Reading a nanobody interface one replacement at a time

The target, the periplasmic subunit of an ABC-type transporter from Syntrophaceticus schinkii (possibly just one domain of it): MIIKIASTSIPSGYEESEEAMKKKRSEIMSRPTWGKIDAVKSGKVYMLSSDIYTSPRAVVGIAYMAKWLHPELFQDVDPEAINKEFLEKFHGLELKGVWAYP

The starting nanobody: QVQLVESGGGVVQPGRSLRLSCAASGSTDDIFLEGWYRQAPGKQRELVASIFVRTGYTNYADSVKGRFTISRDNSKNTMYLQMNSLKPEDTAVYYCYAYLAYLDSEGYLHFPLYWGQGTQVTVSS

The predicted pose of the binder on its target:
Amino acid sequence: MIIKIASTSIPSGYEESEEAMKKKRSEIMSRPTWGKIDAVKSGKVYMLSSDIYTSPRAVVGIAYMAKWLHPELFQDVDPEAINKEFLEKFHGLELKGVWAYP
Amino acid sequence: QVQLVESGGGVVQPGRSLRLSCAASGSTDDIFLEGWYRQAPGKQRELVASIFVRTGYTNYADSVKGRFTISRDNSKNTMYLQMNSLKPEDTAVYYCYAYLAYLDSEGYLHFPLYWGQGTQVTVSS
Repeated sequence: MIIKIASTSIPSGYEESEEAMKKKRSEIMSRPTWGKIDAVKSGKVYMLSSDIYTSPRAVVGIAYMAKWLHPELFQDVDPEAINKEFLEKFHGLELKGVWAYP
Repeated sequence: QVQLVESGGGVVQPGRSLRLSCAASGSTDDIFLEGWYRQAPGKQRELVASIFVRTGYTNYADSVKGRFTISRDNSKNTMYLQMNSLKPEDTAVYYCYAYLAYLDSEGYLHFPLYWGQGTQVTVSS
């Protein structure tokens, strides 16, 4: 499994669309020397916003990582619902923007 | 690097209990997810239970829900599996595992996975 953290060169978070994450993921998936990597062959390549990888939002990023690592064990974990609750309780915001891709 | 050491395995009768321990040492601050796998003879490894180190949130395989309880003592870096109402189907080698998480300089997140050596649990009359 490959996870790329979207930082300053890959806009993500509340005011952003999926376009930058989608573009970067497509570039990773098409790298000539990476085509033999199991994650690339199986499509297990994910984008994760730096805004939910670092504290205090790390609980959201952890939920995404867990769901990607073990989907059968974490079937009832909903990372989007956790992020929605976090945004509402701590920032007074509705769920909006891009935080993980796909 | 992390080292994991299991203990508490043994032979017990059906309906009895065991408590497994997994002590972690080394670079334990980077551990974000710990848990237990088991492997019965002739079967693939199956996920049993997991715990998030920071939040204490737990998950269980359907086959063990209500019978097994995972917990962690963060001050001792030790994870436990309380196994109640044991069945012959629970007979397996139990492995603890730990996922670390670290970010490299190119922005790729890495999840090195460490395994214990395993402890045998045998449930038989």

The site includes a target strand from I2 to I5, nearby R31, W34 and Y53, and a largely hydrophobic, mostly helical stretch from V59 to F74. The binder's CDR3 pairs with the strand, while CDR1 and CDR2 face the helical stretch. Numbering runs sequentially along each chain, without an antibody scheme. All structures, and all verdicts on binding, are computed rather than measured. Each step modifies the current lead, initially the starting nanobody.

Problem: What does Y99L + Y108F, in CDR3, do to binding?

Solution: The modelled interaction gets much weaker, and the binder cannot be placed reliably. In the lead, Y99 rests against target L69 and H70, while Y108 lies against target I2, K4 and W34 and hydrogen-bonds to R31. Both replacements remove a hydroxyl, but their effects cannot be separated.

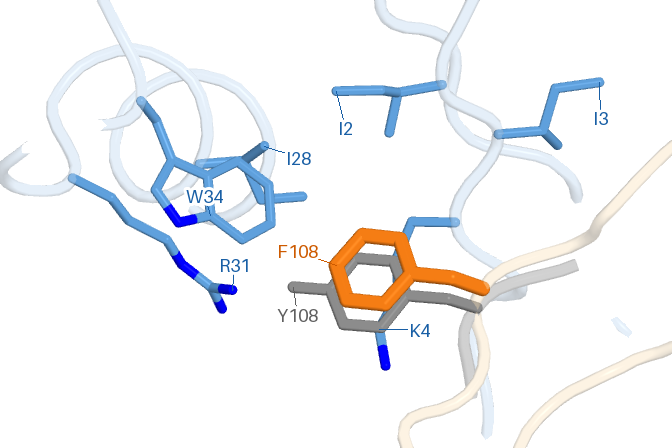
Y108F near target I2, K4, R31 and W34, with the old side chain gray, the new one orange and target residues blue. These views use one predicted model apiece and draw its polar contacts as dashes; only those that persist from model to model count as bonds in the text.

Problem: How does Y99Q + G107D, also in CDR3, compare?

Solution: It is predicted to strengthen binding. Q99 stays against target L69, and its amide hydrogen-bonds to H70. D107 retains glycine's backbone pairing with target I5 and adds a hydrogen bond to S7. Either new bond could contribute. Both replacements enter the current lead.

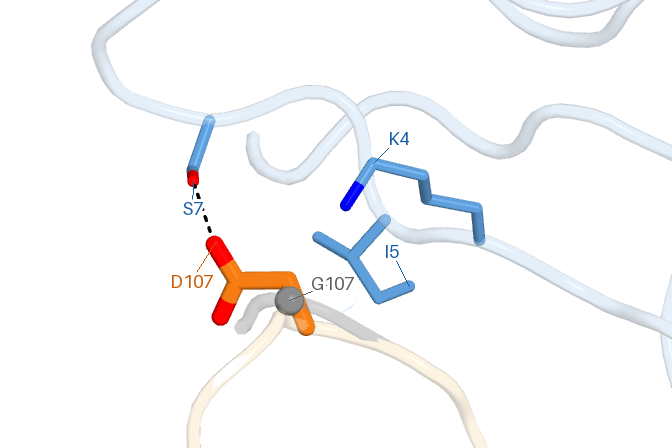
G107D beside target K4, I5 and S7.

Problem: What follows from L33V + L103F, in CDR1 and CDR3?

Solution: The pair is computed to be unfavorable and is dropped. F103 meets target I5 and Y53 just as leucine does, but the shorter V33 no longer reaches target F74. Binder Q99 also loses its contacts with target L69 and H70, which may be part of the cost.

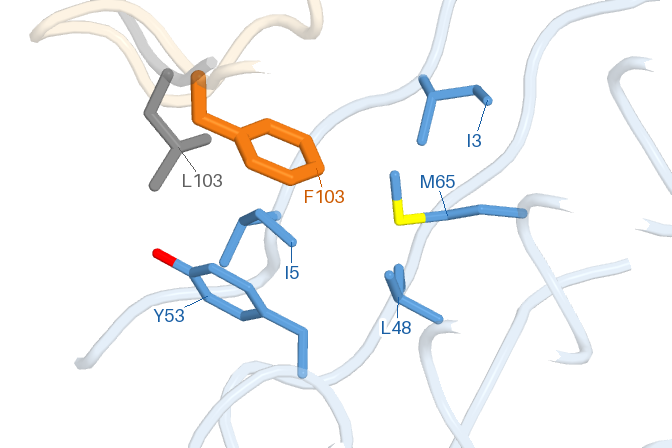
L103F among target I3, I5, L48, Y53 and M65.

Problem: Does E106Y, in CDR3, change anything?

Solution: Predicted binding is essentially unchanged, so E106 stays. Either residue hydrogen-bonds to target K4 through its own backbone, which probably explains why the side chain matters little.

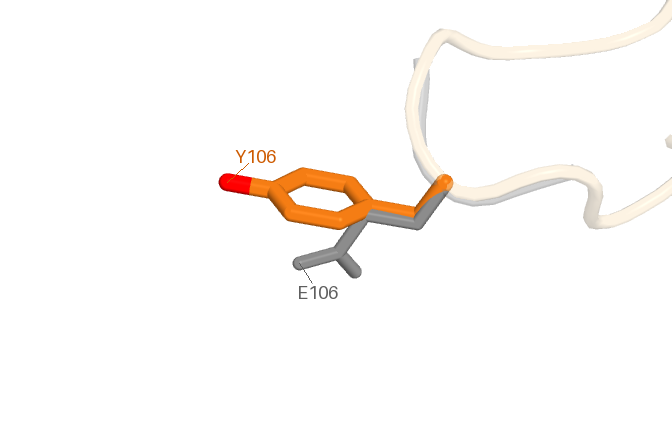
E106Y, with no target residue close enough to be drawn.

Problem: What happens in CDR3 with L103A + L109N?

Solution: The modelled interaction weakens sharply, leaving no dependable binding geometry. The lead's L103 touches target I5 and Y53. Its L109 pairs backbone to backbone with target I3 and nestles among I3, I5, Y53 and M65. A polar asparagine plausibly suits that greasy pocket poorly, though alanine's share is unknown.

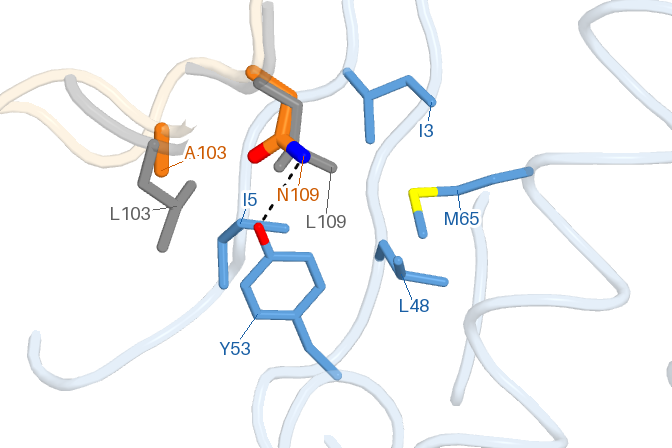
L103A + L109N near target I3, I5, Y53 and M65.

Problem: How does CDR1 respond to F32Y + L33V?

Solution: This is predicted to weaken binding, and the lead stands. Y32 trades phenylalanine's contact with target L69 for packing and a hydrogen bond at H70, which V33 only grazes after leaving F74. Binder Q99 again loses target L69 and H70. Both L33V variants show this loss, suggesting that leucine helps hold the arrangement together.

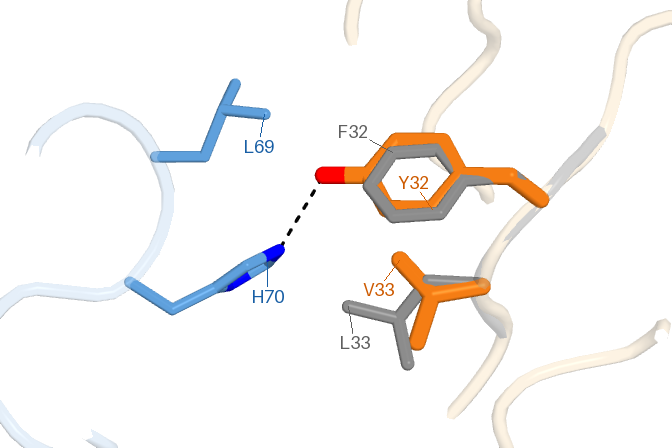
F32Y + L33V near target L69 and H70, with the old binder laid onto the new pose.

Problem: What is the effect of D107G + Y108D in CDR3?

Solution: It is computed to be strongly unfavorable, and the binder's position becomes uncertain. Glycine cannot make D107's side-chain bond to target S7, and aspartate lacks the ring that covers target I2, K4 and W34. Since the starting design docks with G107, losing the tyrosine is the likelier cause.

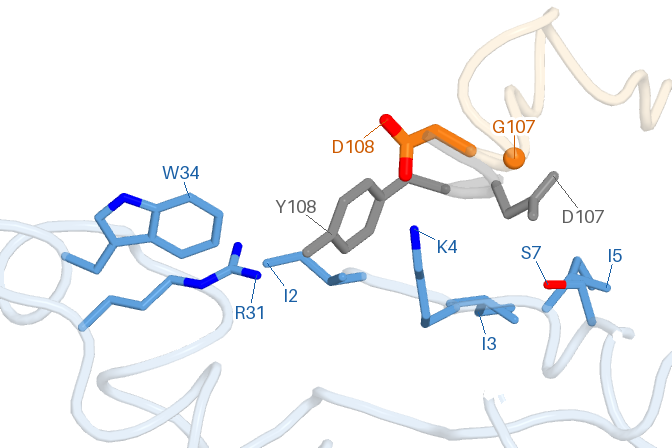
D107G + Y108D near target I2, K4, S7, R31 and W34.

Problem: What does N59V do in CDR2?

Solution: The modelled interaction stays about as strong, and N59 is kept. Asparagine hydrogen-bonds to the backbone of target L73 and touches F74, whereas valine makes nonpolar contact with both. The two seem a fair exchange.

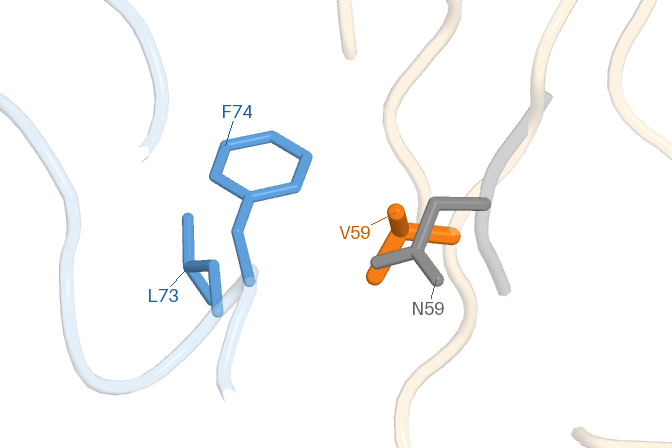
N59V beside target L73 and F74.

Problem: How does the binder fare with L109F + F111M in CDR3?

Solution: Predicted binding falls steeply, with no trustworthy placement. In the lead, L109 fills its pocket and F111 lies across target I3, M65 and L69. Both replacements are hydrophobic, so shape probably matters too: a ring may crowd the pocket, or methionine may cover the neighboring surface less well.

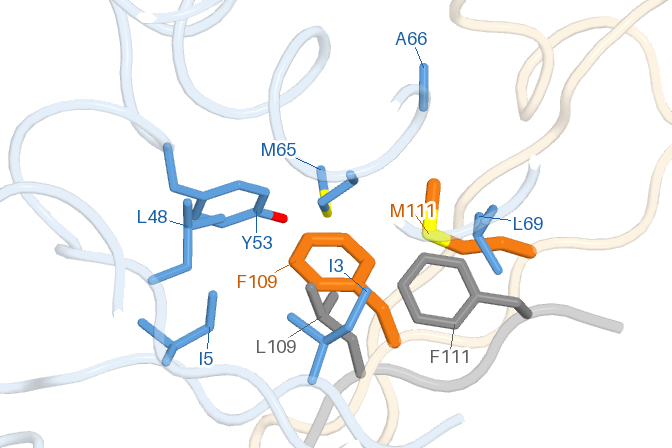
L109F + F111M among target I3, I5, Y53, M65 and L69.

Problem: What comes of T55D + Y57K in CDR2?

Solution: The modelled interaction gets stronger, and both replacements join the current lead. The contacts do not explain why. Position 55 only brushes target V59 before and after, and neither residue at 57 holds a lasting contact. Elsewhere, binder N59 gains packing against target L73, while binder F111 loses target M65.

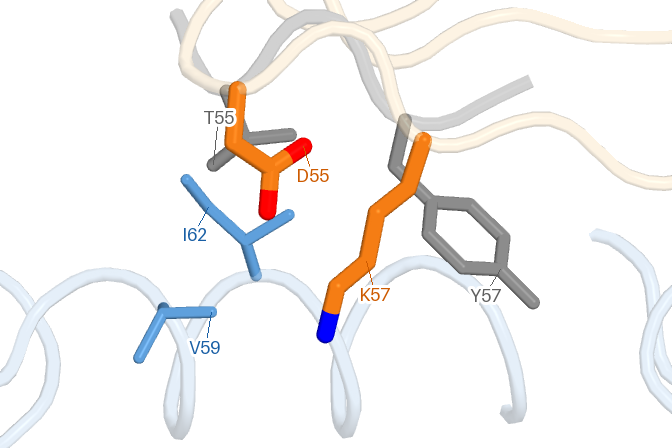
T55D + Y57K near target V59 and I62.

Problem: What does Q99L + Y108F do in CDR3 of this lead?

Solution: It is predicted to weaken binding greatly, and no reliable complex emerges. Leucine cannot make Q99's hydrogen bond to target H70, nor phenylalanine Y108's to target R31. The result echoes the first step, again without separating the two.

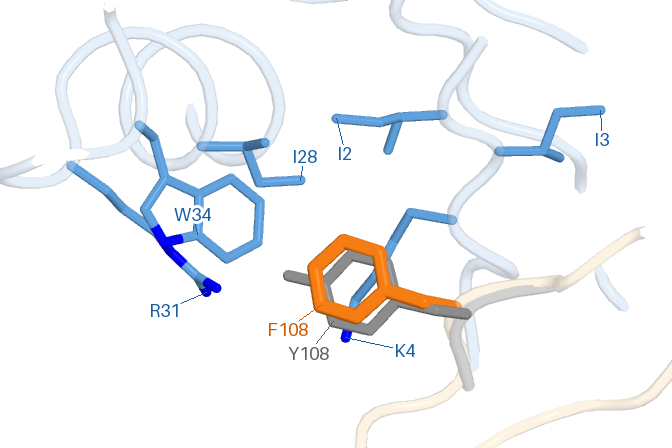
Y108F beside target I2, K4, R31 and W34.

Problem: How does L109S + F111P affect CDR3's fit?

Solution: The pair is computed to be highly unfavorable, with the docking left unresolved. Serine is small and polar for the pocket of target I3, I5, Y53 and M65. Proline removes the ring lying on target I3 and L69, and may distort the backbone near the strand pairing.

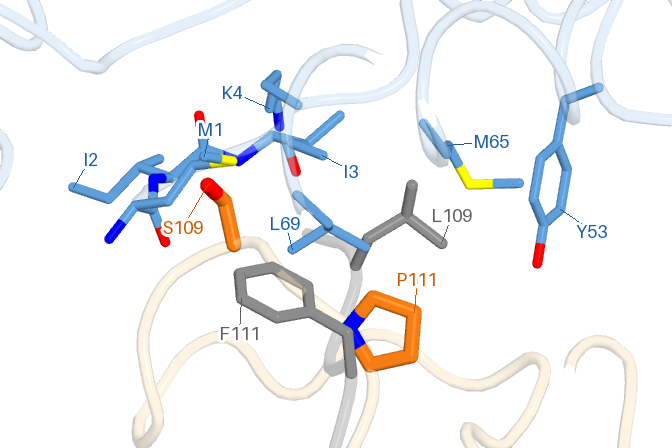
L109S + F111P near target I3, Y53, M65 and L69, with the variant laid onto the earlier design's pose.

Problem: What results from F32L + Y108F, in CDR1 and CDR3?

Solution: The modelled interaction becomes far weaker. In the current lead, F32 spans target I62, M65 and L69, but L32 reaches only I62. F108 keeps target I2, K4 and W34 and adds I28, while giving up the hydrogen bond to R31. The lead is retained.

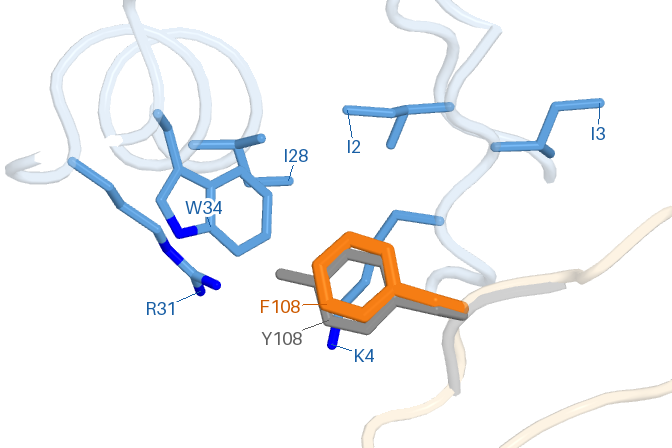
Y108F among target I2, K4, I28, R31 and W34.

Problem: And what does F32L do alone?

Solution: It too is predicted to weaken binding greatly. L32 again touches only target I62, suggesting that a broad ring is needed to span this helix face. F32L is thus enough to account for the previous result, and the cost of Y108F itself remains unknown.

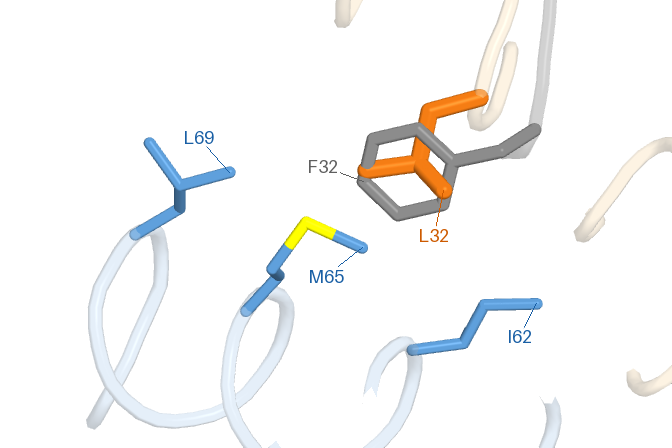
F32L facing target I62, M65 and L69.

Problem: What happens with F52W + R54T in CDR2?

Solution: The combination is computed to be unfavorable and is not kept. W52 preserves phenylalanine's contacts with target I62, A66 and F74, while the short T54 barely reaches target I62, against which arginine rests. Either lost reach or added bulk could be responsible.

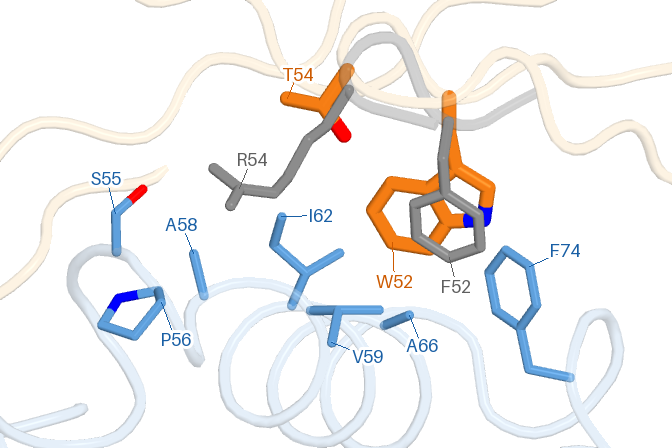
F52W + R54T near target S55, I62, A66 and F74.

Problem: How does L103S, in CDR3, turn out?

Solution: It is predicted to strengthen binding and joins the current lead. Leucine's packing against target I5 and Y53 gives way to a hydrogen bond from the backbone of S103 to Y53. Binder F32 gains target A66, and binder R54 gains target A58. The smaller side chain may let the loops settle closer.

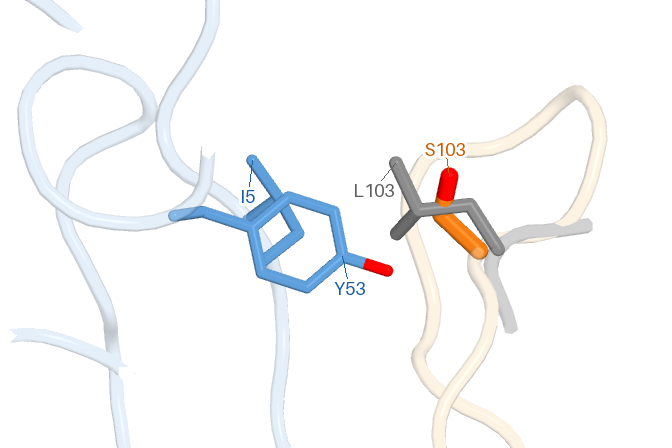
L103S beside target I5 and Y53.

Problem: What does F52W, in CDR2, do by itself on this lead?

Solution: The modelled interaction gets much weaker, so F52 stays. The binder shifts, and W52 keeps target F74 but loses I62 and A66. Binder R54 also loses a hydrogen bond to target S55. Tryptophan fares poorly in both variants, probably because its bulk is hard to accommodate, although only here does it lose those contacts.

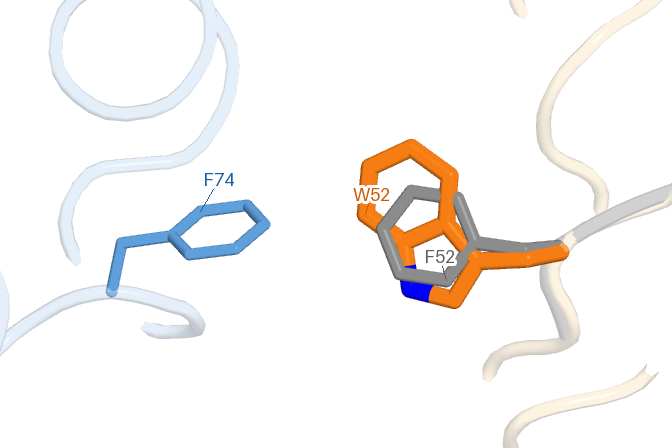
F52W near target F74, with the old binder laid onto the new pose.

The best design carries T55D + Y57K + Y99Q + L103S + G107D. It is predicted to bind far more strongly than the start, with a confidently modelled interface.

Its sequence: QVQLVESGGGVVQPGRSLRLSCAASGSTDDIFLEGWYRQAPGKQRELVASIFVRDGKTNYADSVKGRFTISRDNSKNTMYLQMNSLKPEDTAVYYCYAQLAYSDSEDYLHFPLYWGQGTQVTVSS

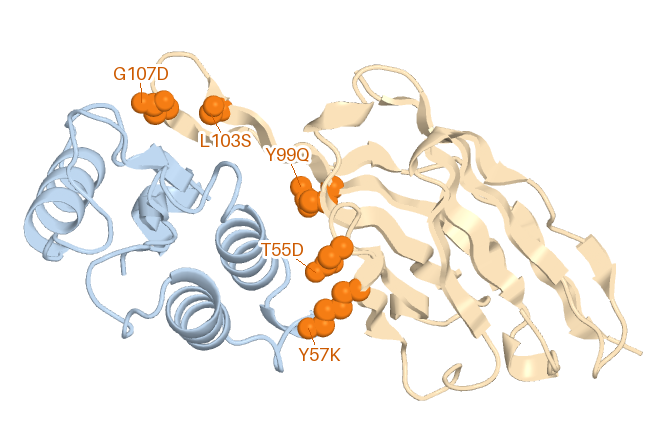
The whole final complex, with the target pale blue, the binder pale orange and side chains that differ from the start as orange spheres.

Along the target strand, the predictions favor backbone pairing through binder positions 107 and 109, with leucine at 109 in the hydrophobic pocket and phenylalanine at 111 beside it. They favor tyrosine at 108, covering target I2, K4 and W34 and bonding to R31. Polar partners appear useful too: D107 for target S7 and Q99 for target H70. The evidence for all these comes from paired replacements, whereas serine at 103 improves predicted binding on its own.

On the helical stretch, the predictions favor phenylalanine at binder positions 32 and 52, supported by L33 against target F74 and the long R54 reaching target S55, A58 and I62. Positions 59 and 106 tolerate the alternatives tried, and D55 with K57 is favored without a clear structural reason. The predictions argue against shrinking F32 to leucine or enlarging F52 to tryptophan and, less directly, against shortening L33 or disturbing Y108, L109 and F111.